User: The target is a response regulatory domain-containing protein from Actinomycetes, or possibly one domain of it. What is the site like?
Target sequence: MKDATELIKALTGLAWPLMAGVALWRLFPLIKEIVRSRGFTIKVGEAELSVQEVSESLIRTTADLQGRLASVRAPAATRVLDSVLWVDDRPENNATEVAQLRALGVEVTLAKSTDEALRALARPNRPFDAVISDMSRWERTRPNRTAGLDLIRELRAQDDPIPVFIFATARALALREEITNAGGTGVVGSSTELFQLLRGVGEFPTQRA
Starting antibody Fv: VH: QVQLVQSGAEVKKPGASVKVSCKASGYLFLVRTLHWVRQAPGQGLEYMGWIKQRSGYLNYAQKFQGRVTMTRDTSISTVYMEVRRLRSDDTAVYYCATNDDDDMVWGQGTLVTVSS VL: DIVMTQSPSSLSASVGDRVTITCRASQNSSRYMHWYQHEPGKAPKLLIYAADVLEGGVTSRFSGSGSGTDFTLTISTLQPEDFATYYCLQSRRYSQTFGGGTKVDIK

Modelled complex:
Amino acid sequence: MKDATELIKALTGLAWPLMAGVALWRLFPLIKEIVRSRGFTIKVGEAELSVQEVSESLIRTTADLQGRLASVRAPAATRVLDSVLWVDDRPENNATEVAQLRALGVEVTLAKSTDEALRALARPNRPFDAVISDMSRWERTRPNRTAGLDLIRELRAQDDPIPVFIFATARALALREEITNAGGTGVVGSSTELFQLLRGVGEFPTQRA
Amino acid sequence: QVQLVQSGAEVKKPGASVKVSCKASGYLFLVRTLHWVRQAPGQGLEYMGWIKQRSGYLNYAQKFQGRVTMTRDTSISTVYMEVRRLRSDDTAVYYCATNDDDDMVWGQGTLVTVSS
Amino acid sequence: DIVMTQSPSSLSASVGDRVTITCRASQNSSRYMHWYQHEPGKAPKLLIYAADVLEGGVTSRFSGSGSGTDFTLTISTLQPEDFATYYCLQSRRYSQTFGGGTKVDIK
């Protein structure tokens, strides 16, 4: 009787370290995702875990959710959103959204300046279905607080009607009327709203019925 | 790097149909739009249309609307272009082309001969 | 579709000559006009895009100009390797149309 009681106490004393170990093991994939955004690999005991594998799974999962949310109240689309041009002087700021679009089957081309974007849009055999641009960009070593608006004006001066969405801070939202008058298609401040507007251009390839 | 390999030469009679294939190889996930262009003997290049390989969205040049069908099979990275109700003036070399890393990549061409 | 009228249909020129080829679009093509060089047995090669932008790796002997409906390709000093057929291509709004081509013969 005492031997069973002492055994039970010993097993109970091991339960907490085992639960902590299981919890840490189950949380490790998420921790690897956070660390991978900083570009390194973590060793756990004798095992080496790839932060990139966890991050890719999370991107695919969140991309699917983002596409489903964008489609909830969308009208039936007659087109597919196949390719976008994303203009931002700091493209790392949009890495998650870019990865989510790519996971949804959308091709994303990056441009770091208005000039680079205009050259990409002018190339033959490189059709884009939409353009996503920030409002302010650092161009030619100087800040340009209206870079997104400049892009819209250049495109409309060339009679190019391609949809252009400004993805920007609250400051750009305050300029919504000016952006619309210049021929901008929409202004958004969140990734959820961006995906809703993009869904209005066409269905995401991987979510096509 | 992407390479485009087309099906072999064909001889057809007027009124028949021909279906030319264009298979992409290399980094297939980067192929976005595949274009069809033809050149009749002694003539210039003639644009036929395009198809987005991933989505299947397409556009036919007006001259070919109603006679040309483009399809794709993404599982084998292949696009098909079919011309129906062939005429002798459809004799041409048919090319597929696409972008890869900002470069234009062309298939080797497929000679289609329409003769009675 | 936008009709492209390219002229001349052919020309003969000597090495060192300045060659000018023109295209006229039936509708405003803005600056979505491109120039290709095509040698028999080879794939077409992009020379100029967006009316006047030289493609990377292309010799500066080639230049383009124009906008809207009238476009020009110029070869400043014709070289023996420039024997080919040249095509304009418009690509406004994904509607693409080639010009009839200009065959340049070098003597």

Model: The site is rich in loops and charges. The heavy chain (HC) meets target Asp82, Glu107, Asn125 and Asp129, and the light chain (LC) meets Ala122 to Pro124, Gln158 and Asp160. Numbering runs sequentially along each chain, and residues labelled HC or LC are the antibody's, all others the target's. Every structure and effect here is computed, with no experiment to confirm it.

User: What happens to binding with HC N99L and LC R31Y?

Model: Predicted binding decreases, so the start remains the working design. HC Asn99 hydrogen-bonds to the Asn125 backbone, which a leucine side chain cannot do, and LC Arg31 rests against Gln158. The candidate has no reliable pose, leaving the cause uncertain.

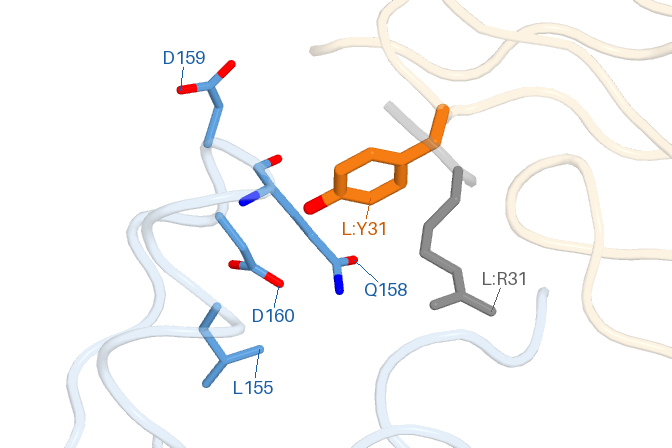
LC R31Y, overlaid on the earlier pose near Gln158 and Asp160, with the old side chain gray, the new one orange and target residues blue. Each close-up shows one of several predicted models, with close polar atoms joined by dashes; a bond that most other predictions lack is treated as absent in the text.

User: What is the expected outcome of LC H34D and LC R93S?

Model: Probably much weaker binding, so both are dropped. LC His34 lies against Pro124, while LC Arg93 has no stable contact. A charge may suit the proline's nonpolar ring poorly, but this candidate cannot be placed with confidence either.

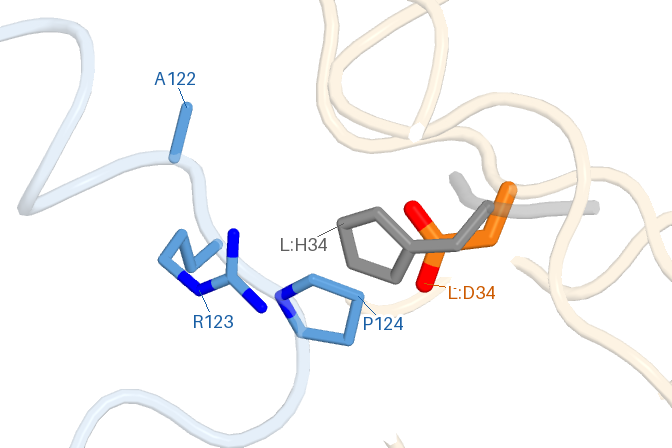
LC H34D near Ala122, Arg123 and Pro124.

User: Do HC Y57H and HC L58T favour binding or disfavour it?

Model: They are predicted to favour it, and both enter the working design. HC Tyr57 only grazes Arg79, and neither new residue holds a steady contact. HC Thr33 gains one with Pro127, but the contacts do little to explain the improvement.

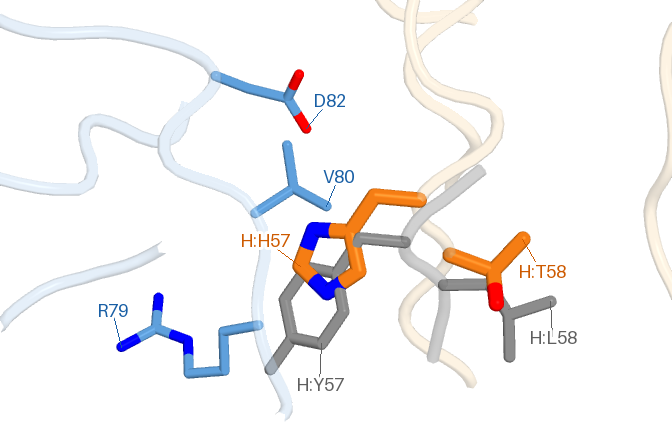
HC Y57H and HC L58T near Arg79, Val80 and Asp82.

User: Is HC R54L with LC R31I a gain or a loss?

Model: A predicted loss, and neither is kept. The arginines only brush Gly105 and Ala122, respectively, whereas HC Leu54 settles against Pro205 and LC Ile31 against Ala122. That added nonpolar contact leaves the decline unexplained.

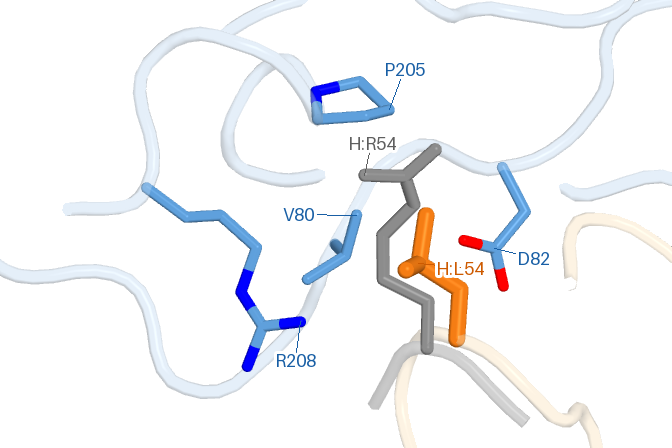
HC R54L near Val80, Asp82 and Pro205, with the old binder overlaid on the new pose.

User: Assume HC V31D is introduced. Is binding predicted to drop?

Model: No, it is predicted to rise, and the mutation is carried forward. The valine hardly reaches Glu107, but the aspartate forms a salt bridge with Arg102. The pose shifts, bringing HC Arg54 against Arg102 and breaking the bridge from HC Lys52 to Asp129. The new charge pair seems to outweigh that loss.

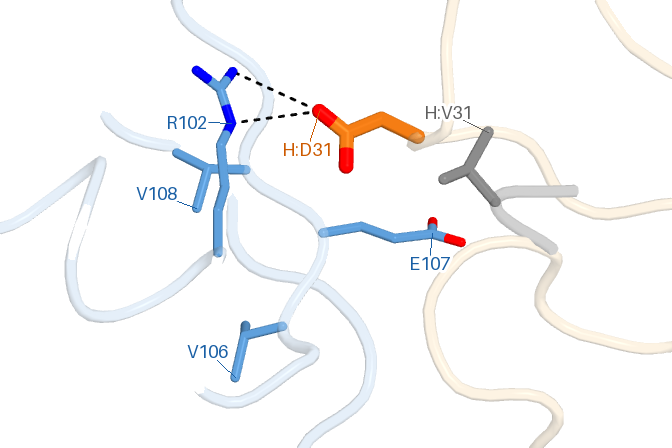
HC V31D beside Arg102, Glu107 and Val108.

User: What does LC E55D do to binding?

Model: Predicted binding stays put, so the glutamate remains. Both acids form a salt bridge with Arg123, suggesting that side-chain length matters little here.

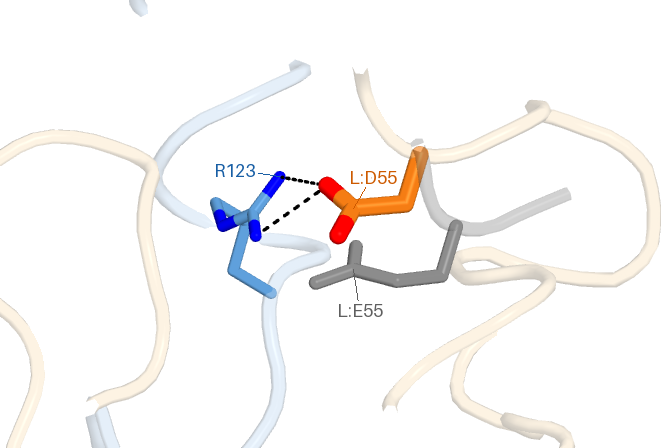
LC E55D beside Arg123.

User: What should I expect from HC N99D and HC M104D?

Model: Probably much stronger binding, and both join the working design. The old residues each lie against Asn125. HC Asp99 keeps that contact and adds salt bridges to Arg123 and Arg126, while HC Asp104 only skims Arg123 and Asn125. Elsewhere, HC Asp31 gains a hydrogen bond to the Val108 backbone, and HC Lys52 to Ser83. Acid plausibly suits this basic loop, though the two mutations' shares cannot be separated.

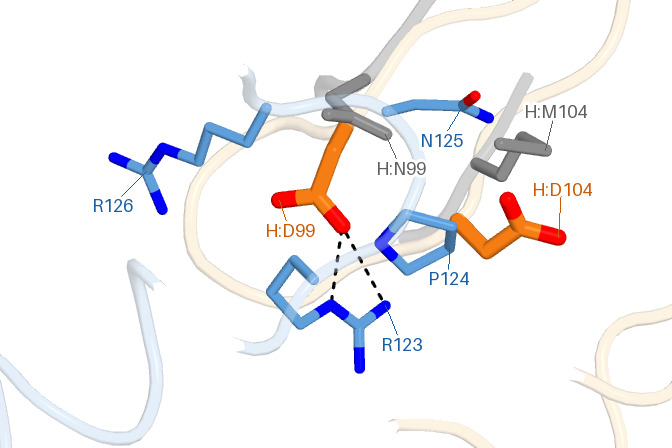
HC N99D and HC M104D along the loop from Arg123 to Arg126.

User: Do HC L28T and HC R54L help or hurt?

Model: They hurt badly in the prediction and are discarded. HC position 28 has no steady contact either way. HC Arg54 lies against Arg102 and Gly105, despite the like charge, while leucine contacts Gly105 and Glu107. Hydrogen bonds from HC Asp31 to Val108, HC Lys52 to Ser83 and the HC Gln53 backbone to Glu107 disappear, which may explain the fall.

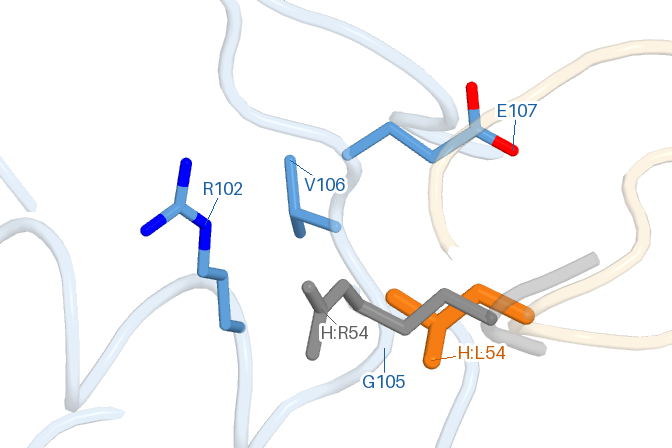
HC R54L near Arg102, Gly105 and Glu107.

User: Would HC T33S with HC R54L be a gain or a loss?

Model: A loss, by the prediction, so the working design stands. HC Thr33 hydrogen-bonds to Glu107 and touches Pro127, whereas serine, lacking the methyl group, bonds to the Asn125 backbone instead. HC Leu54 retains only Gly105. HC Asp31 loses its links to Arg102 and Val108, and new LC contacts with Ala122 and Asp159 apparently fail to compensate.

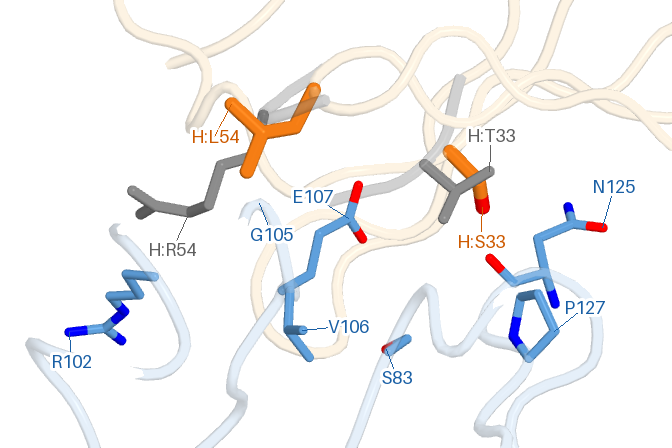
HC R54L and HC T33S near Arg102, Gly105, Glu107, Asn125 and Pro127.

User: Suppose HC R32H and HC R54L go in. Does predicted binding fall?

Model: Yes, it is predicted to fall steeply, and neither is adopted. Histidine removes the like-charge pairing of HC Arg32 with Arg126 but scarcely reaches Glu107, and HC Leu54 touches only Gly105. HC Asp31 again loses Arg102 and Val108, and HC Lys52 loses Ser83. Relieving repulsion seems not to cover those costs.

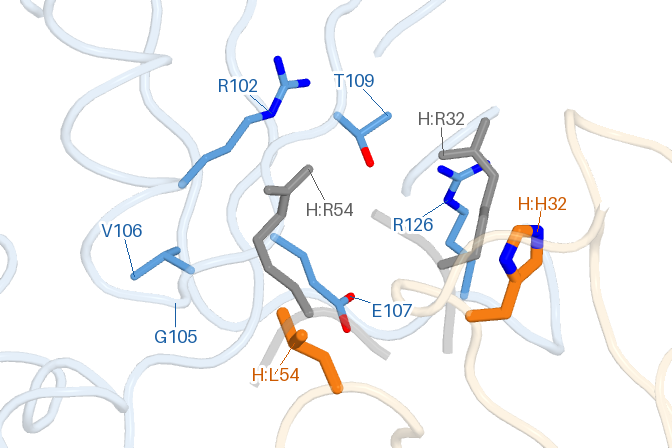
HC R54L and HC R32H near Arg102, Gly105, Glu107 and Arg126.

User: How does binding respond to HC R54L and LC Y32K?

Model: Predicted binding holds about level, so the pair is not taken up. LC Tyr32 hydrogen-bonds to Asp160, whereas lysine forms a salt bridge with it and bonds to the Leu121 backbone. HC Leu54 keeps Arg102 and Gly105 and adds Glu107, though HC Gln53 loses its bond there. Gains and losses may cancel.

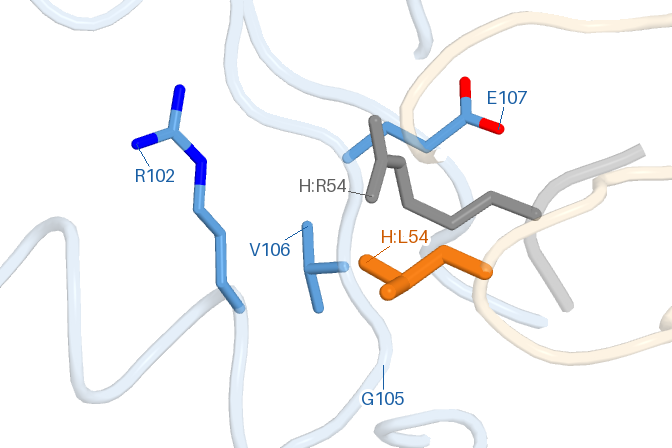
HC R54L beside Arg102, Gly105 and Glu107.

User: What is expected of HC R54L alone?

Model: Probably diminished binding, so the arginine stays. Leucine again contacts Arg102, Gly105 and Glu107, but HC Asp31 loses Val108, HC Thr33 loses Pro127 and HC Lys52 loses Ser83. Arginine may help seat its neighbours. The comparison also suggests that LC Y32K offsets this cost in the previous candidate.

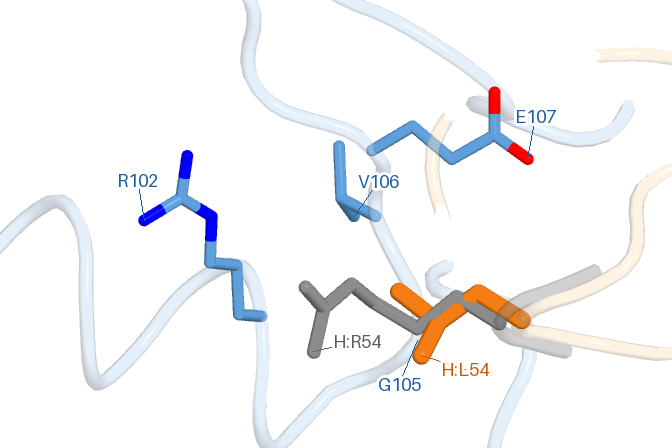
HC R54L with Arg102, Gly105, Val106 and Glu107.

User: Is binding favoured or disfavoured by HC T33S and HC Q53P?

Model: Disfavoured, according to the prediction, and both are set aside. The serine again trades Glu107 and Pro127 for the Asn125 backbone. Proline has no backbone NH to donate, possibly why the bond from HC Gln53 to Glu107 fades to a faint touch. The Val108 and Ser83 bonds also go.

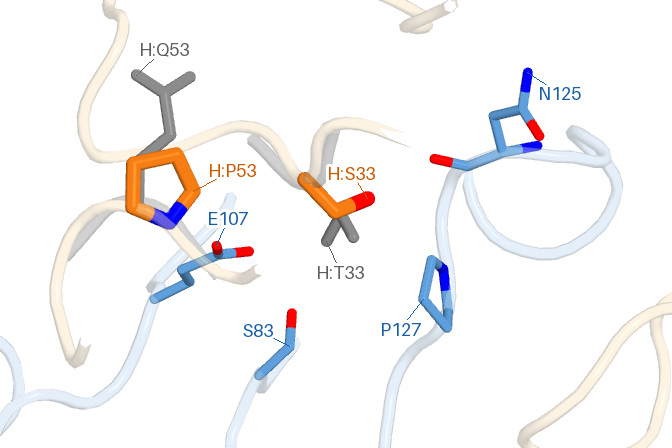
HC T33S and HC Q53P near Ser83, Glu107, Asn125 and Pro127.

User: Is LC Y49P a gain or a loss?

Model: Seemingly a wash in predicted binding, so the tyrosine is retained. This framework residue rests against Ala122 and Arg123, while proline only grazes them and Pro124. New hydrogen bonds from HC Asp104 to Asn125 and LC Tyr94 to the Val80 backbone may make up the difference.

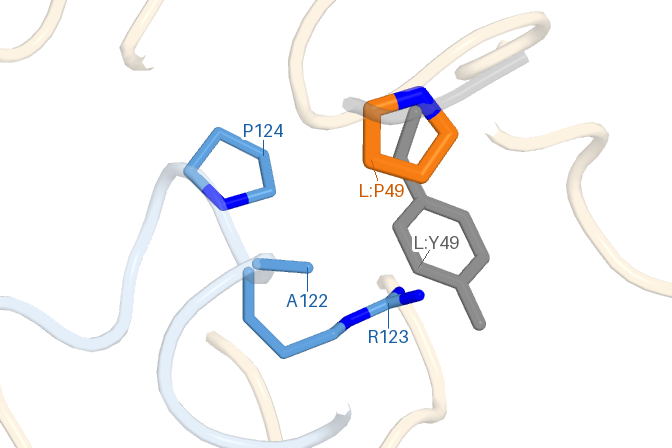
LC Y49P near Ala122, Arg123 and Pro124.

User: With HC H57T and LC L89F, is binding predicted to drop?

Model: Yes, it is predicted to drop sharply, and neither is kept. In the working design, HC His57 now lies against Val80 and Asp82 and hydrogen-bonds to the latter. Threonine keeps only the bond. LC Phe89 meets Pro124 more fully than leucine does, but HC Lys52 loses Ser83 and HC Asp102 loses its close fit with Arg123. Either the lost ring or the added bulk could be responsible.

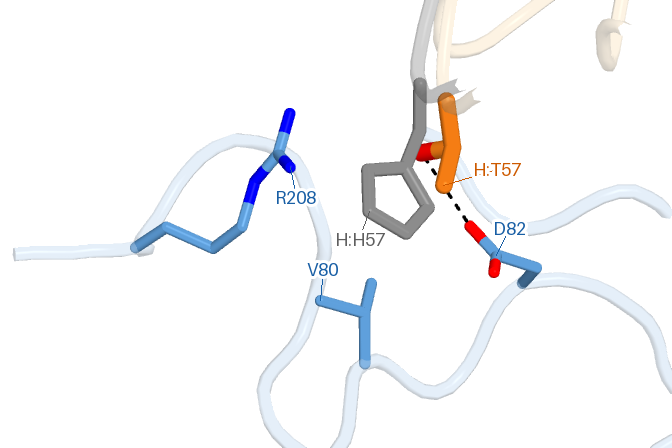
HC H57T near Val80, Asp82 and Arg208.

User: What happens with HC T33G and HC R54W?

Model: Predicted binding decreases greatly, leaving the working design unchanged. Neither new residue holds a steady contact, so HC position 33 gives up Glu107 and Pro127, and HC position 54 gives up Arg102 and Gly105. Neighbouring bonds to Val108, Ser83 and Glu107 vanish too. Glycine may offer too little, and tryptophan may not fit.

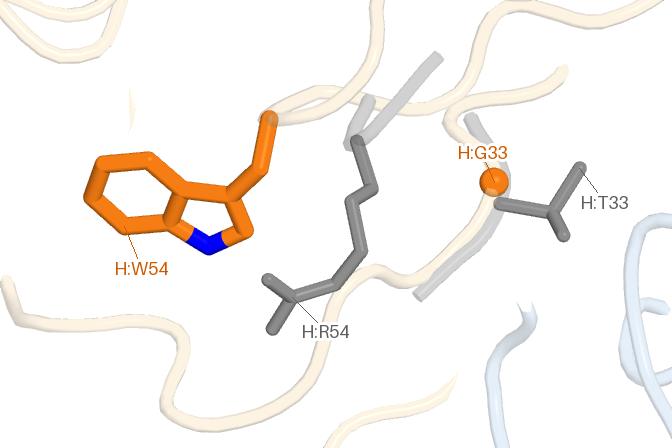
HC R54W and HC T33G, with the old binder overlaid on the new pose and no target residue close enough to draw.

User: What is the likely outcome of HC D101S and LC Y49I?

Model: Probably unchanged binding, so they are not carried forward. HC position 101 only brushes Arg126 with either residue, suggesting its charge matters little. Isoleucine loosens the tyrosine's contact with Ala122 and Arg123, perhaps balanced by new hydrogen bonds from HC Asp104 to Asn125 and LC Ser30 to the Asp159 backbone.

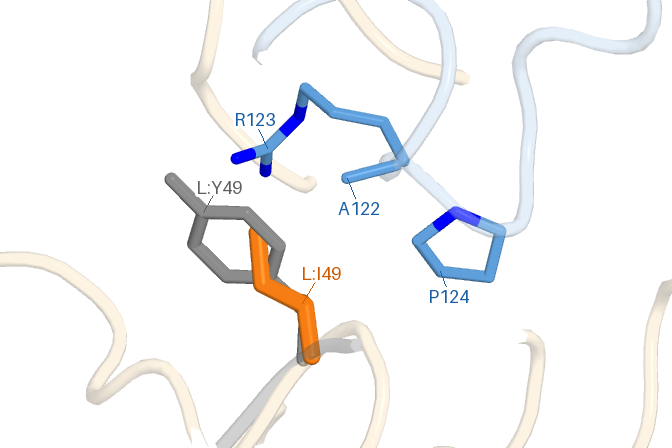
LC Y49I near Ala122, Arg123 and Pro124.

User: Which design is best overall?

Model: The one carrying HC V31D, Y57H, L58T, N99D and M104D, with the LC unchanged. It is predicted to bind far better than the start, with a confidently modelled interface.
Final sequences: VH: QVQLVQSGAEVKKPGASVKVSCKASGYLFLDRTLHWVRQAPGQGLEYMGWIKQRSGHTNYAQKFQGRVTMTRDTSISTVYMEVRRLRSDDTAVYYCATDDDDDDVWGQGTLVTVSS VL: DIVMTQSPSSLSASVGDRVTITCRASQNSSRYMHWYQHEPGKAPKLLIYAADVLEGGVTSRFSGSGSGTDFTLTISTLQPEDFATYYCLQSRRYSQTFGGGTKVDIK

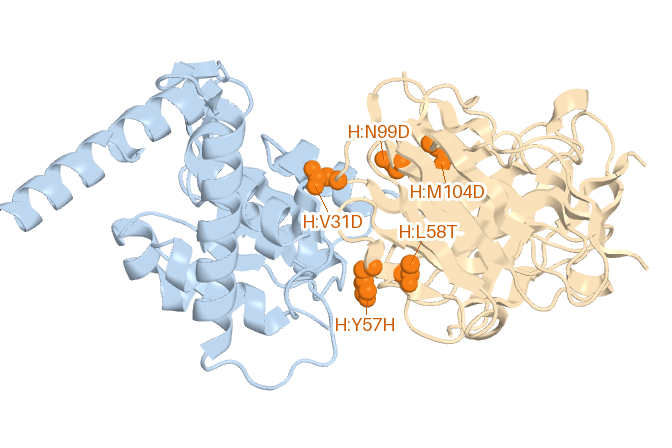
The final complex, with the target pale blue, the binder pale orange and side chains that differ from the start as orange spheres.

User: What does this target want from a binder?

Model: The predictions favour acids facing its arginines: HC Asp31 at Arg102, HC Asp99 at Arg123 and Arg126, HC Asp102 at Arg119 and Arg126, and either acid at LC position 55 for Arg123.

They also favour a polar network around the target's strands, with HC Thr33 and the HC Gln53 backbone at Glu107, HC Asp31 at Val108, HC Lys52 at Ser83 and HC His57 at Asp82. LC His34 covers Pro124, and Asp160 appears to accept tyrosine or lysine at LC position 32. LC position 49 and HC position 101 seem tolerant.

They disfavour replacing HC Arg54 with leucine, despite the nearby like charge. Shrinking HC Thr33, or putting tryptophan at HC position 54, proline at HC position 53 or aspartate at LC position 34, also looks risky, though each appears only alongside another mutation.